The target is a protein from Cystobacterineae annotated as minus agglutinin, and the sequence used here may be a single domain of it. Its site combines an exposed strand edge with a neighboring patch of strand and loop side chains. The binder is a 63-residue minibinder that meets this site with its first strand and first helix. Every structure and binding effect described here comes from prediction, and none is measured.

Target sequence: MDVLVDGKHFDALQVGVRVLWEIKTDQFDTYSLFLQNQVANDEAEELREERDIATACGYGFVVGVSSAAHRAALLQREPRLTIVVTGCER

Starting binder: KEKIIPFILFGNRSEKVFKILANYYKKLGADEKIFRKAKEAVESLEKEGRKGVIVEFRVPEKQ

Predicted complex (target, then binder):
């Protein structure tokens, strides 16, 4: 990932609407409950920070995750994130 | 009519990110055969000194 917005790297830009995407490829639903909690806590904090940077620079921000369990865990911690289940890289 | 959803995919992960987004937009009704090629992405990013891949997903309009 080579796009820098205020020192942060993002995976993709949705052109026209100026939305930055961060894609998480974790196989989250295969993790233990302990690891899920640790990963979700760390990622939610990181993603909140990235969202704040993107929006401050005039971009929208969307997160892609591989499973519904991952999306739910992040939204429980940061309900204002926009998260889609991109799925399927199993 | 189709809604065109264009992206620029960055860095060495561009092929992996493309596959993930393509799968997502197929679930939303996008036709796989309407993808754009990497050559156009290179031309788009040369001014910024970075390489990227431009792709377009074409989905049926919904709403």
């Amino acid at each position: 990932m080579d796009v820098l917005v205020d020192g942060k790297h993002f995976d993709a830009l949705q052109v026209g609407v100026r939305v930055l995407w961060e894609i998480k490829t974790d196989q989250f639903d295969t993790y233990s409950l302990f690891l899920q909690n640790q990963v979700a806590n760390d990622e939610a904090e990181e993603l909140r920070e990235e969202r704040d940077i993107a929006t401050a620079c005039g971009y929208g921000f969307v997160v892609g995750v591989s499973s519904a369990a991952h999306r739910a865990a992040l939204l429980q911690r940061e309900p204002r994130l926009t998260i889609v289940v991109t799925g399927c890289e199993r | 009519k189709e809604k065109i959803i264009p992206f620029i995919l960055f860095g060495n992960r561009s092929e992996k990110v493309f596959k993930i987004l393509a799968n997502y937009y197929k679930k939303l009704g996008a036709d796989e055969k309407i993808f754009r090629k990497a050559k156009e992405a290179v031309e788009s990013l040369e001014k910024e000194g970075r390489k990227g891949v431009i792709v377009e997903f074409r989905v049926p309009e919904k709403q």

At the start, the binder's first strand pairs with the backbone of target Asp11, Leu13 and Val15, while its helix lies across target Trp21, Ile23 and Thr86. All swaps are in the binder, and each design is built on the current lead, initially the starting binder.

The first design is I8E + I20H + A38Q + G52S. Strand residue Ile8 pairs with target Leu13 and touches Val15, helix residue Ile20 rests against target Ile23, Thr86 and Glu89, and the other two make no lasting contact. Per the model, the combination probably boosts affinity, and it becomes the current lead. Glu8 keeps only the backbone bond, while His20 meets target Ile23, Thr25 and Cys88. Binder Arg13 gains a hydrogen bond to the target's Ile23 backbone, and binder Phe10 loses one to Asp11. A polar ring may suit the partly polar surroundings of position 20, though no swap is isolated.

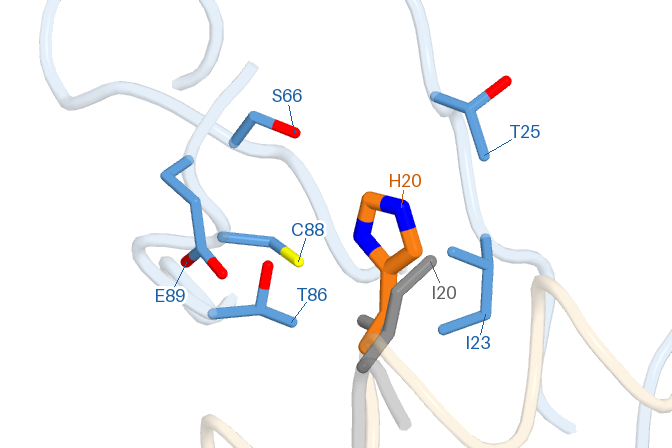
I20H beside target Ile23, Thr25, Thr86 and Cys88, with the old side chain gray, the new one orange and target residues blue. The close-ups each come from a single predicted structure, whose polar contacts are dashed; the text goes by what most predictions agree on, which may be fewer bonds.

Next comes P6A + R13K + H20N + Y24N. Pro6 lies against target Val15, Arg13 forms a salt bridge with target Asp11, His20 sits as just described, and Tyr24 covers target Trp21, Val84 and Thr86. Against the current lead, predicted binding is worse. Lys13 preserves the salt bridge, but Ala6 keeps only its backbone bond. Asn20 trades target Thr25 and Cys88 for a hydrogen bond to Thr86, and Asn24 reaches only Thr86. The smaller side chains probably bury too little surface.

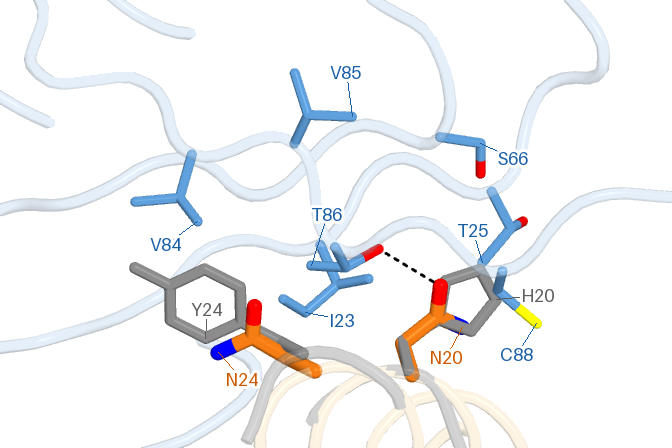
H20N and Y24N near target Ile23, Thr25, Val84, Thr86 and Cys88.

In E8I + K16E + V17T + L21I, the old Glu8 contributes a backbone bond. On the helix, Lys16 touches target Thr25, Val17 touches target Asp11 and Ile23, and Leu21 touches target Trp21. The calculations indicate that this set disfavors complex formation. Ile8 recovers target Val15, Glu16 hydrogen-bonds to Thr25 and Ile21 still meets Trp21, while Thr17 loses Ile23. Contacts alone explain little here, although extra polarity at position 17 may be a cost.

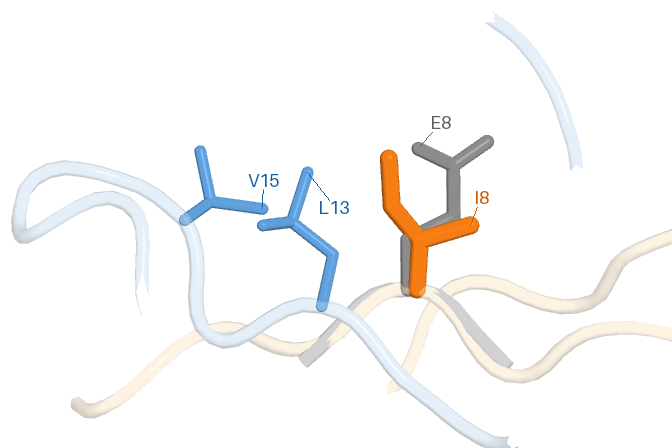
E8I beside target Leu13 and Val15.

L21E + N23S + Y24R alters one stretch of helix, where Leu21 and Tyr24 both lean on target Trp21 and Asn23 hydrogen-bonds to the backbone of target Thr86. Modelled affinity falls sharply. The binder can no longer be placed with confidence, so the new contacts are unknown. Two charges facing a largely nonpolar patch are a plausible cause, since burying them means stripping away their water.

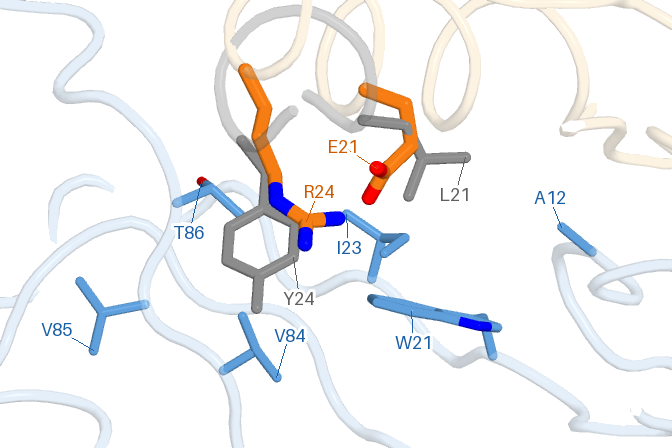
Y24R and L21E with target Trp21, Ile23, Val84 and Thr86.

P6T + L45A replaces the strand proline, which both pairs with and touches target Val15, and a second-helix leucine away from the interface. This variant is predicted to bind better and becomes the current lead. Thr6 keeps both interactions, Ala45 stays clear of the target, and binder Phe10 regains its backbone bond to target Asp11. Threonine favors strands and has the backbone NH that proline lacks, so it may steady the pairing, though L45A could also contribute.

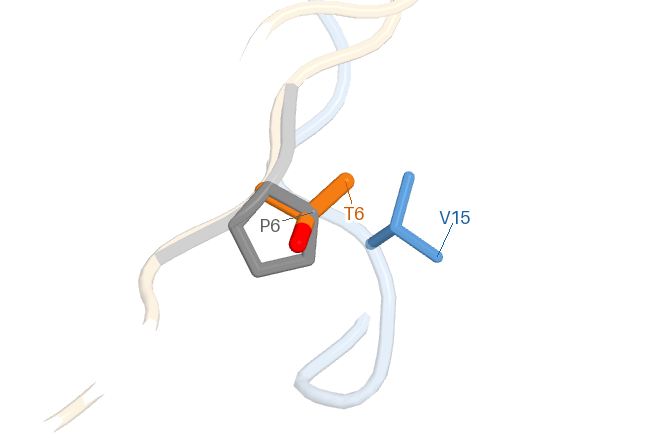
P6T next to target Val15.

The next design is K1G + N12P + L21I. Lys1 and Asn12 are loop residues without lasting target contacts, and Leu21 touches target Trp21. The calculations favor complex formation, so all three swaps carry forward into the current lead. Ile21 spans target Trp21 and Ile23, while binder Val17 slips off Ile23 and binder Phe10 off Asp2. Isoleucine's branching may fit well here, and proline may stiffen its loop. L21I also appears in an earlier unfavorable design, so it cannot simply take the credit.

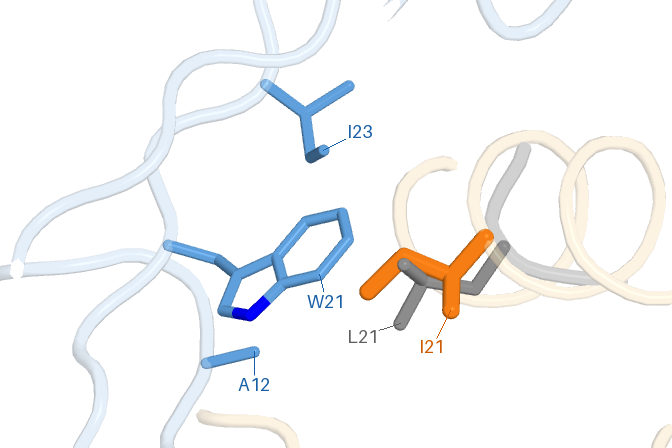
L21I among target Ala12, Trp21 and Ile23.

F10M + K16Y + K27M changes Phe10, which nestles against target Val3, Ala12 and Leu13, along with Lys16 by target Thr25 and Lys27, which hydrogen-bonds to the backbone of target Val85. Per the model, affinity probably drops a great deal. Met10 keeps its backbone bond but touches target Asp2 and Val3, leaving Ala12 and Leu13. Tyr16 moves to target Arg90, and Met27 touches Thr86 without the hydrogen bond. A flexible chain may be a poor substitute for the flat phenyl ring.

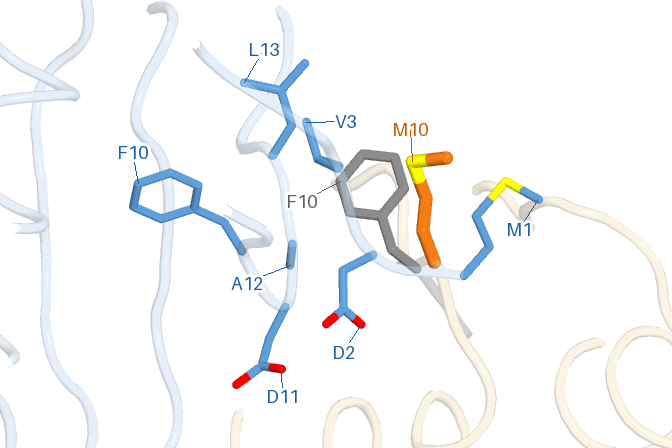
F10M with target Asp2, Val3, Ala12 and Leu13.

F10Y + V17D + K51M involves the same phenylalanine, the valine against target Asp11, and a loop lysine that grazes target Asp2. Predicted binding is far worse than the current lead's. Tyr10 retains target Ala12 and Leu13 but loses Val3, Met51 brushes target Met1, and binder Ile21 loses Trp21. Asp17 sits close to the like charge of target Asp11. That repulsion is a likely penalty, perhaps compounded by bringing a hydroxyl into nonpolar surroundings at position 10.

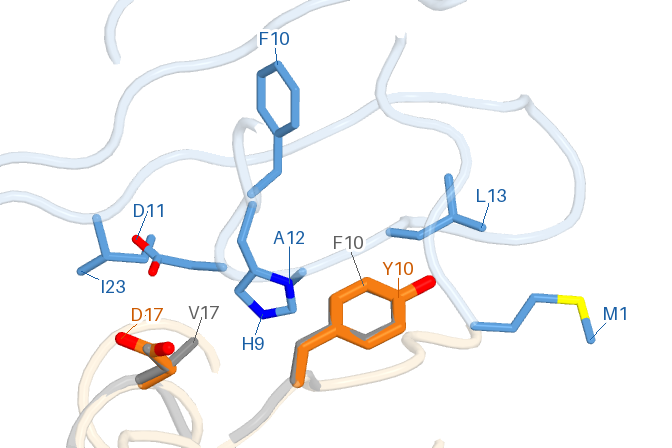
F10Y and V17D near target Asp11, Ala12, Leu13 and Ile23.

K16I + K51S removes two lysines, one against target Thr25 and one at the fringe by target Asp2. The calculations find the pair about neutral toward complex formation, and the current lead stays. Ile16 only skims target Thr25, Ser51 skims Met1, and binder Val17 picks up Ile23. Neither positive charge seems essential.

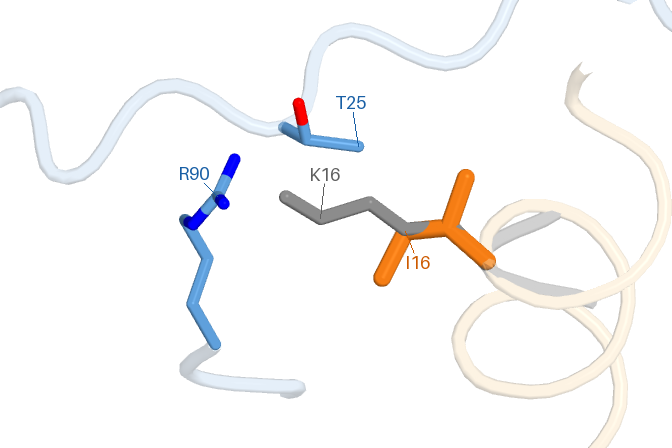
K16I with target Thr25 and Arg90.

In L9A + K16L + H20Y + K51N, the two lysines change along with Leu9, which lightly contacts target Asp11 and Ala12, and His20, which now sits among target Ile23, Thr25, Thr86 and Cys88. The model expects much lower affinity. Ala9 touches target Ala12, Leu16 keeps Thr25, Tyr20 loses Cys88, and Asn51 makes no contact. The strand also shifts: binder Phe10 gives up target Ala12, Leu13 and its bond to Asp11, while binder Gly11 pairs with target Met1. Unseating Phe10 probably matters, whether the bulkier Tyr20 or the trimmed Ala9 prompts it.

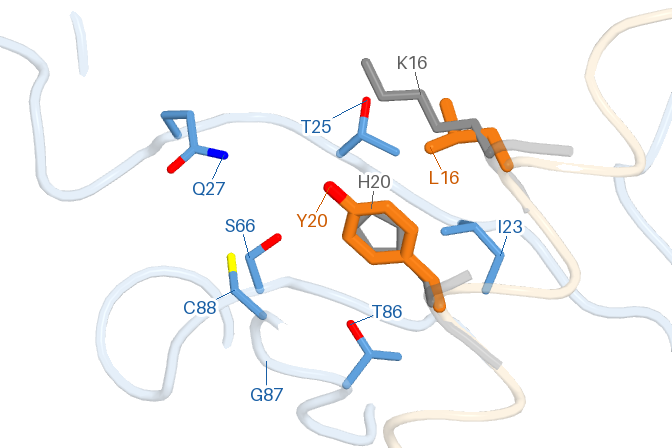
H20Y and K16L near target Ile23, Thr25, Thr86 and Cys88.

I4T + K51S alters a strand isoleucine that stays off the target and the lysine near target Asp2. Binding is predicted to be about equivalent, leaving the current lead in place. Neither new residue holds a contact, consistent with both positions lying outside the working interface.

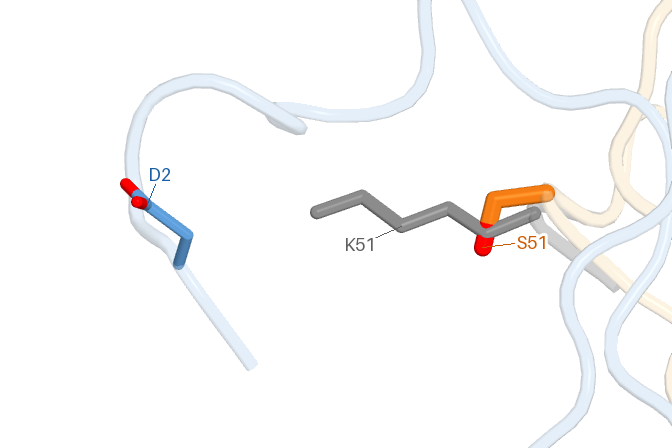
K51S near target Asp2.

I5T + Y24L + K27E changes Ile5 against target Gln14, Tyr24 over target Trp21, Val84 and Thr86, and Lys27, bonded to the target's Val85 backbone. The computed effect on complex formation is roughly neutral, and the swaps are not kept. Thr5 still touches target Gln14, and Leu24 retains Trp21 and Thr86. Glu27 makes no contact, and binder Ile21 loses Trp21. The Lys27 bond looks dispensable, and position 24 may need nonpolar bulk more than an aromatic ring.

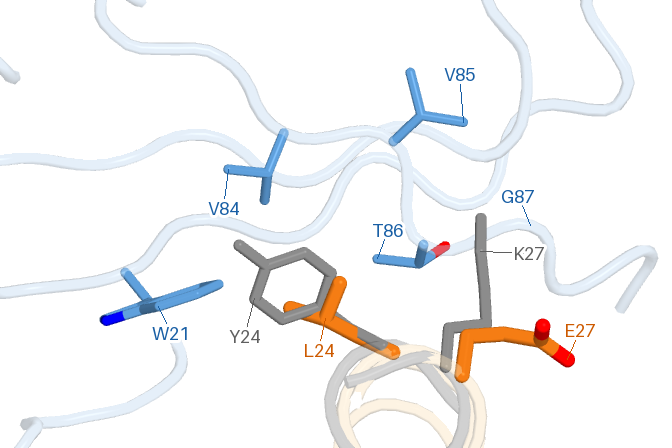
Y24L and K27E with target Trp21, Val84, Val85 and Thr86.

F10M + K16N + H20K replaces the phenyl ring by target Val3, Ala12 and Leu13, the lysine by target Thr25, and the histidine between target Ile23 and Cys88. Per the model, affinity is probably much reduced. Met10 this time keeps all of phenylalanine's partners, while Asn16 loses contact. Lys20 hydrogen-bonds to target Ser66 and the Gly87 backbone but leaves Thr25 and Cys88, and binder Lys19 also loses Cys88. The new bonds apparently do not repay the lost packing, and methionine may fit less snugly despite having the same neighbors.

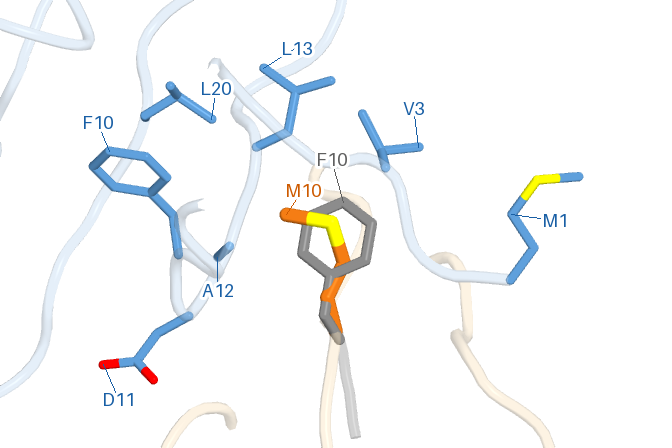
F10M beside target Val3, Asp11, Ala12 and Leu13.

F7V + F10E + H20M replaces three rings: Phe7 against target Gln14 and Trp21, plus Phe10 and His20 in their usual seats. Compared with the current lead, predicted binding is far worse. Val7 loses target Trp21, and Glu10 leaves Ala12 and Leu13 to hydrogen-bond with target His9. Met20 exchanges target Thr86 and Cys88 for Val65 and Ser66. Packing is disturbed at three places, so the loss may well be shared.

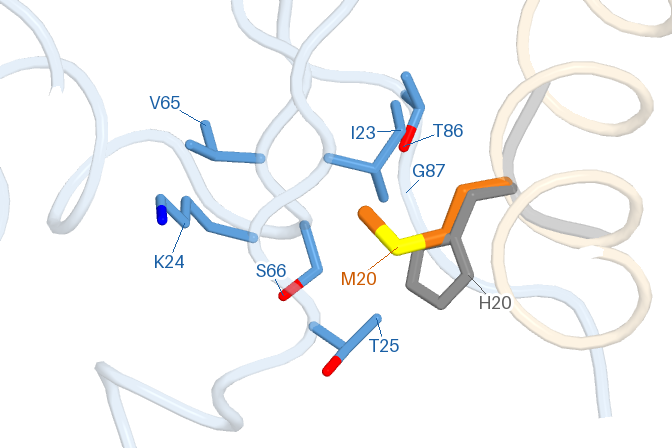
H20M among target Ile23, Thr25, Val65, Ser66 and Thr86.

In P12K + K16I + F35L + K51S, loop residue Pro12 and second-helix residue Phe35 lie off the target, while the lysines adjoin target Thr25 and Asp2. The calculations show no clear effect on complex formation, so the current lead stands. Of the new residues, only Ile16 touches the target, at Thr25. These positions appear tolerant, which also weakens the case for proline at position 12.

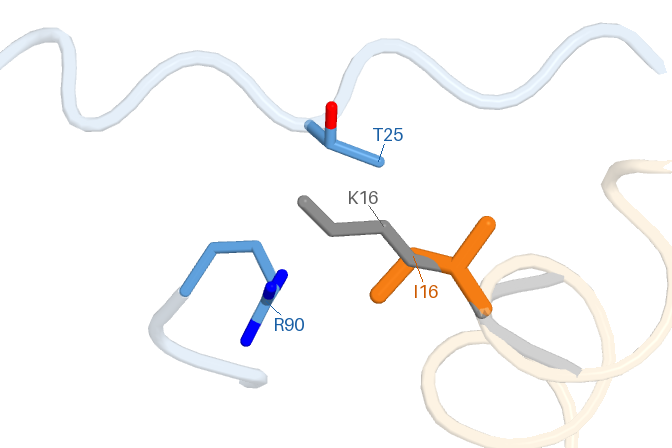
K16I alongside target Thr25 and Arg90.

F10K + K19I + I21L changes Phe10 by target Val3, Ala12 and Leu13, Ile21 across target Trp21 and Ile23, and Lys19, which touches target Cys88 near the like charge of Arg90. The model suggests lower affinity. Lys10 merely grazes target Asp11, Ile19 skims Cys88, and Leu21 keeps only Trp21. Lost nonpolar packing probably outweighs any relief from repulsion, though the contacts do not explain why the drop is milder than with other Phe10 swaps.

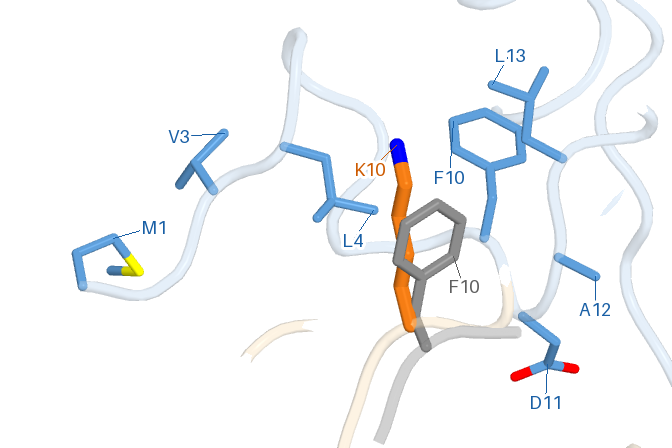
F10K with target Val3, Asp11, Ala12 and Leu13.

The best design overall is the lead reached with K1G + N12P + L21I, which also carries I8E + I20H + A38Q + G52S and P6T + L45A. It is predicted to bind far better than the starting binder, with a confidently modelled interface.

Final binder: GEKIITFELFGPRSEKVFKHIANYYKKLGADEKIFRKQKEAVESAEKEGRKSVIVEFRVPEKQ

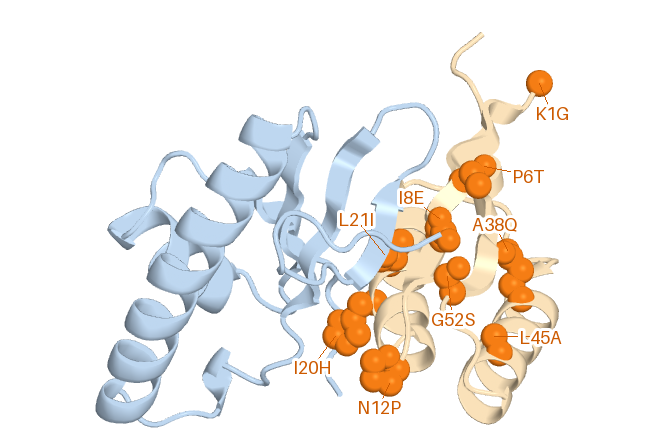
The whole final complex, with the target pale blue, the binder pale orange and side chains that differ from the start as orange spheres.

The predictions favor a binder strand paired with target Asp11, Leu13 and Val15, with threonine at position 6, Phe7 against target Gln14 and Trp21, and Phe10 against target Val3, Ala12 and Leu13. On the helix, they favor histidine at position 20 among target Ile23, Thr25, Thr86 and Cys88, isoleucine at 21, and a large, mostly nonpolar residue such as tyrosine or leucine at 24 over target Trp21. Every design replacing Phe10 or His20 fares worse, although neither is ever changed alone. The lead also keeps a positive residue at 13 and a small nonpolar one at 17, both facing target Asp11. Binder positions 4, 5, 12, 16, 27, 35 and 51 appear more forgiving. The predictions argue against an acid beside target Asp11, charges over target Trp21, and trading close packing for extra hydrogen bonds.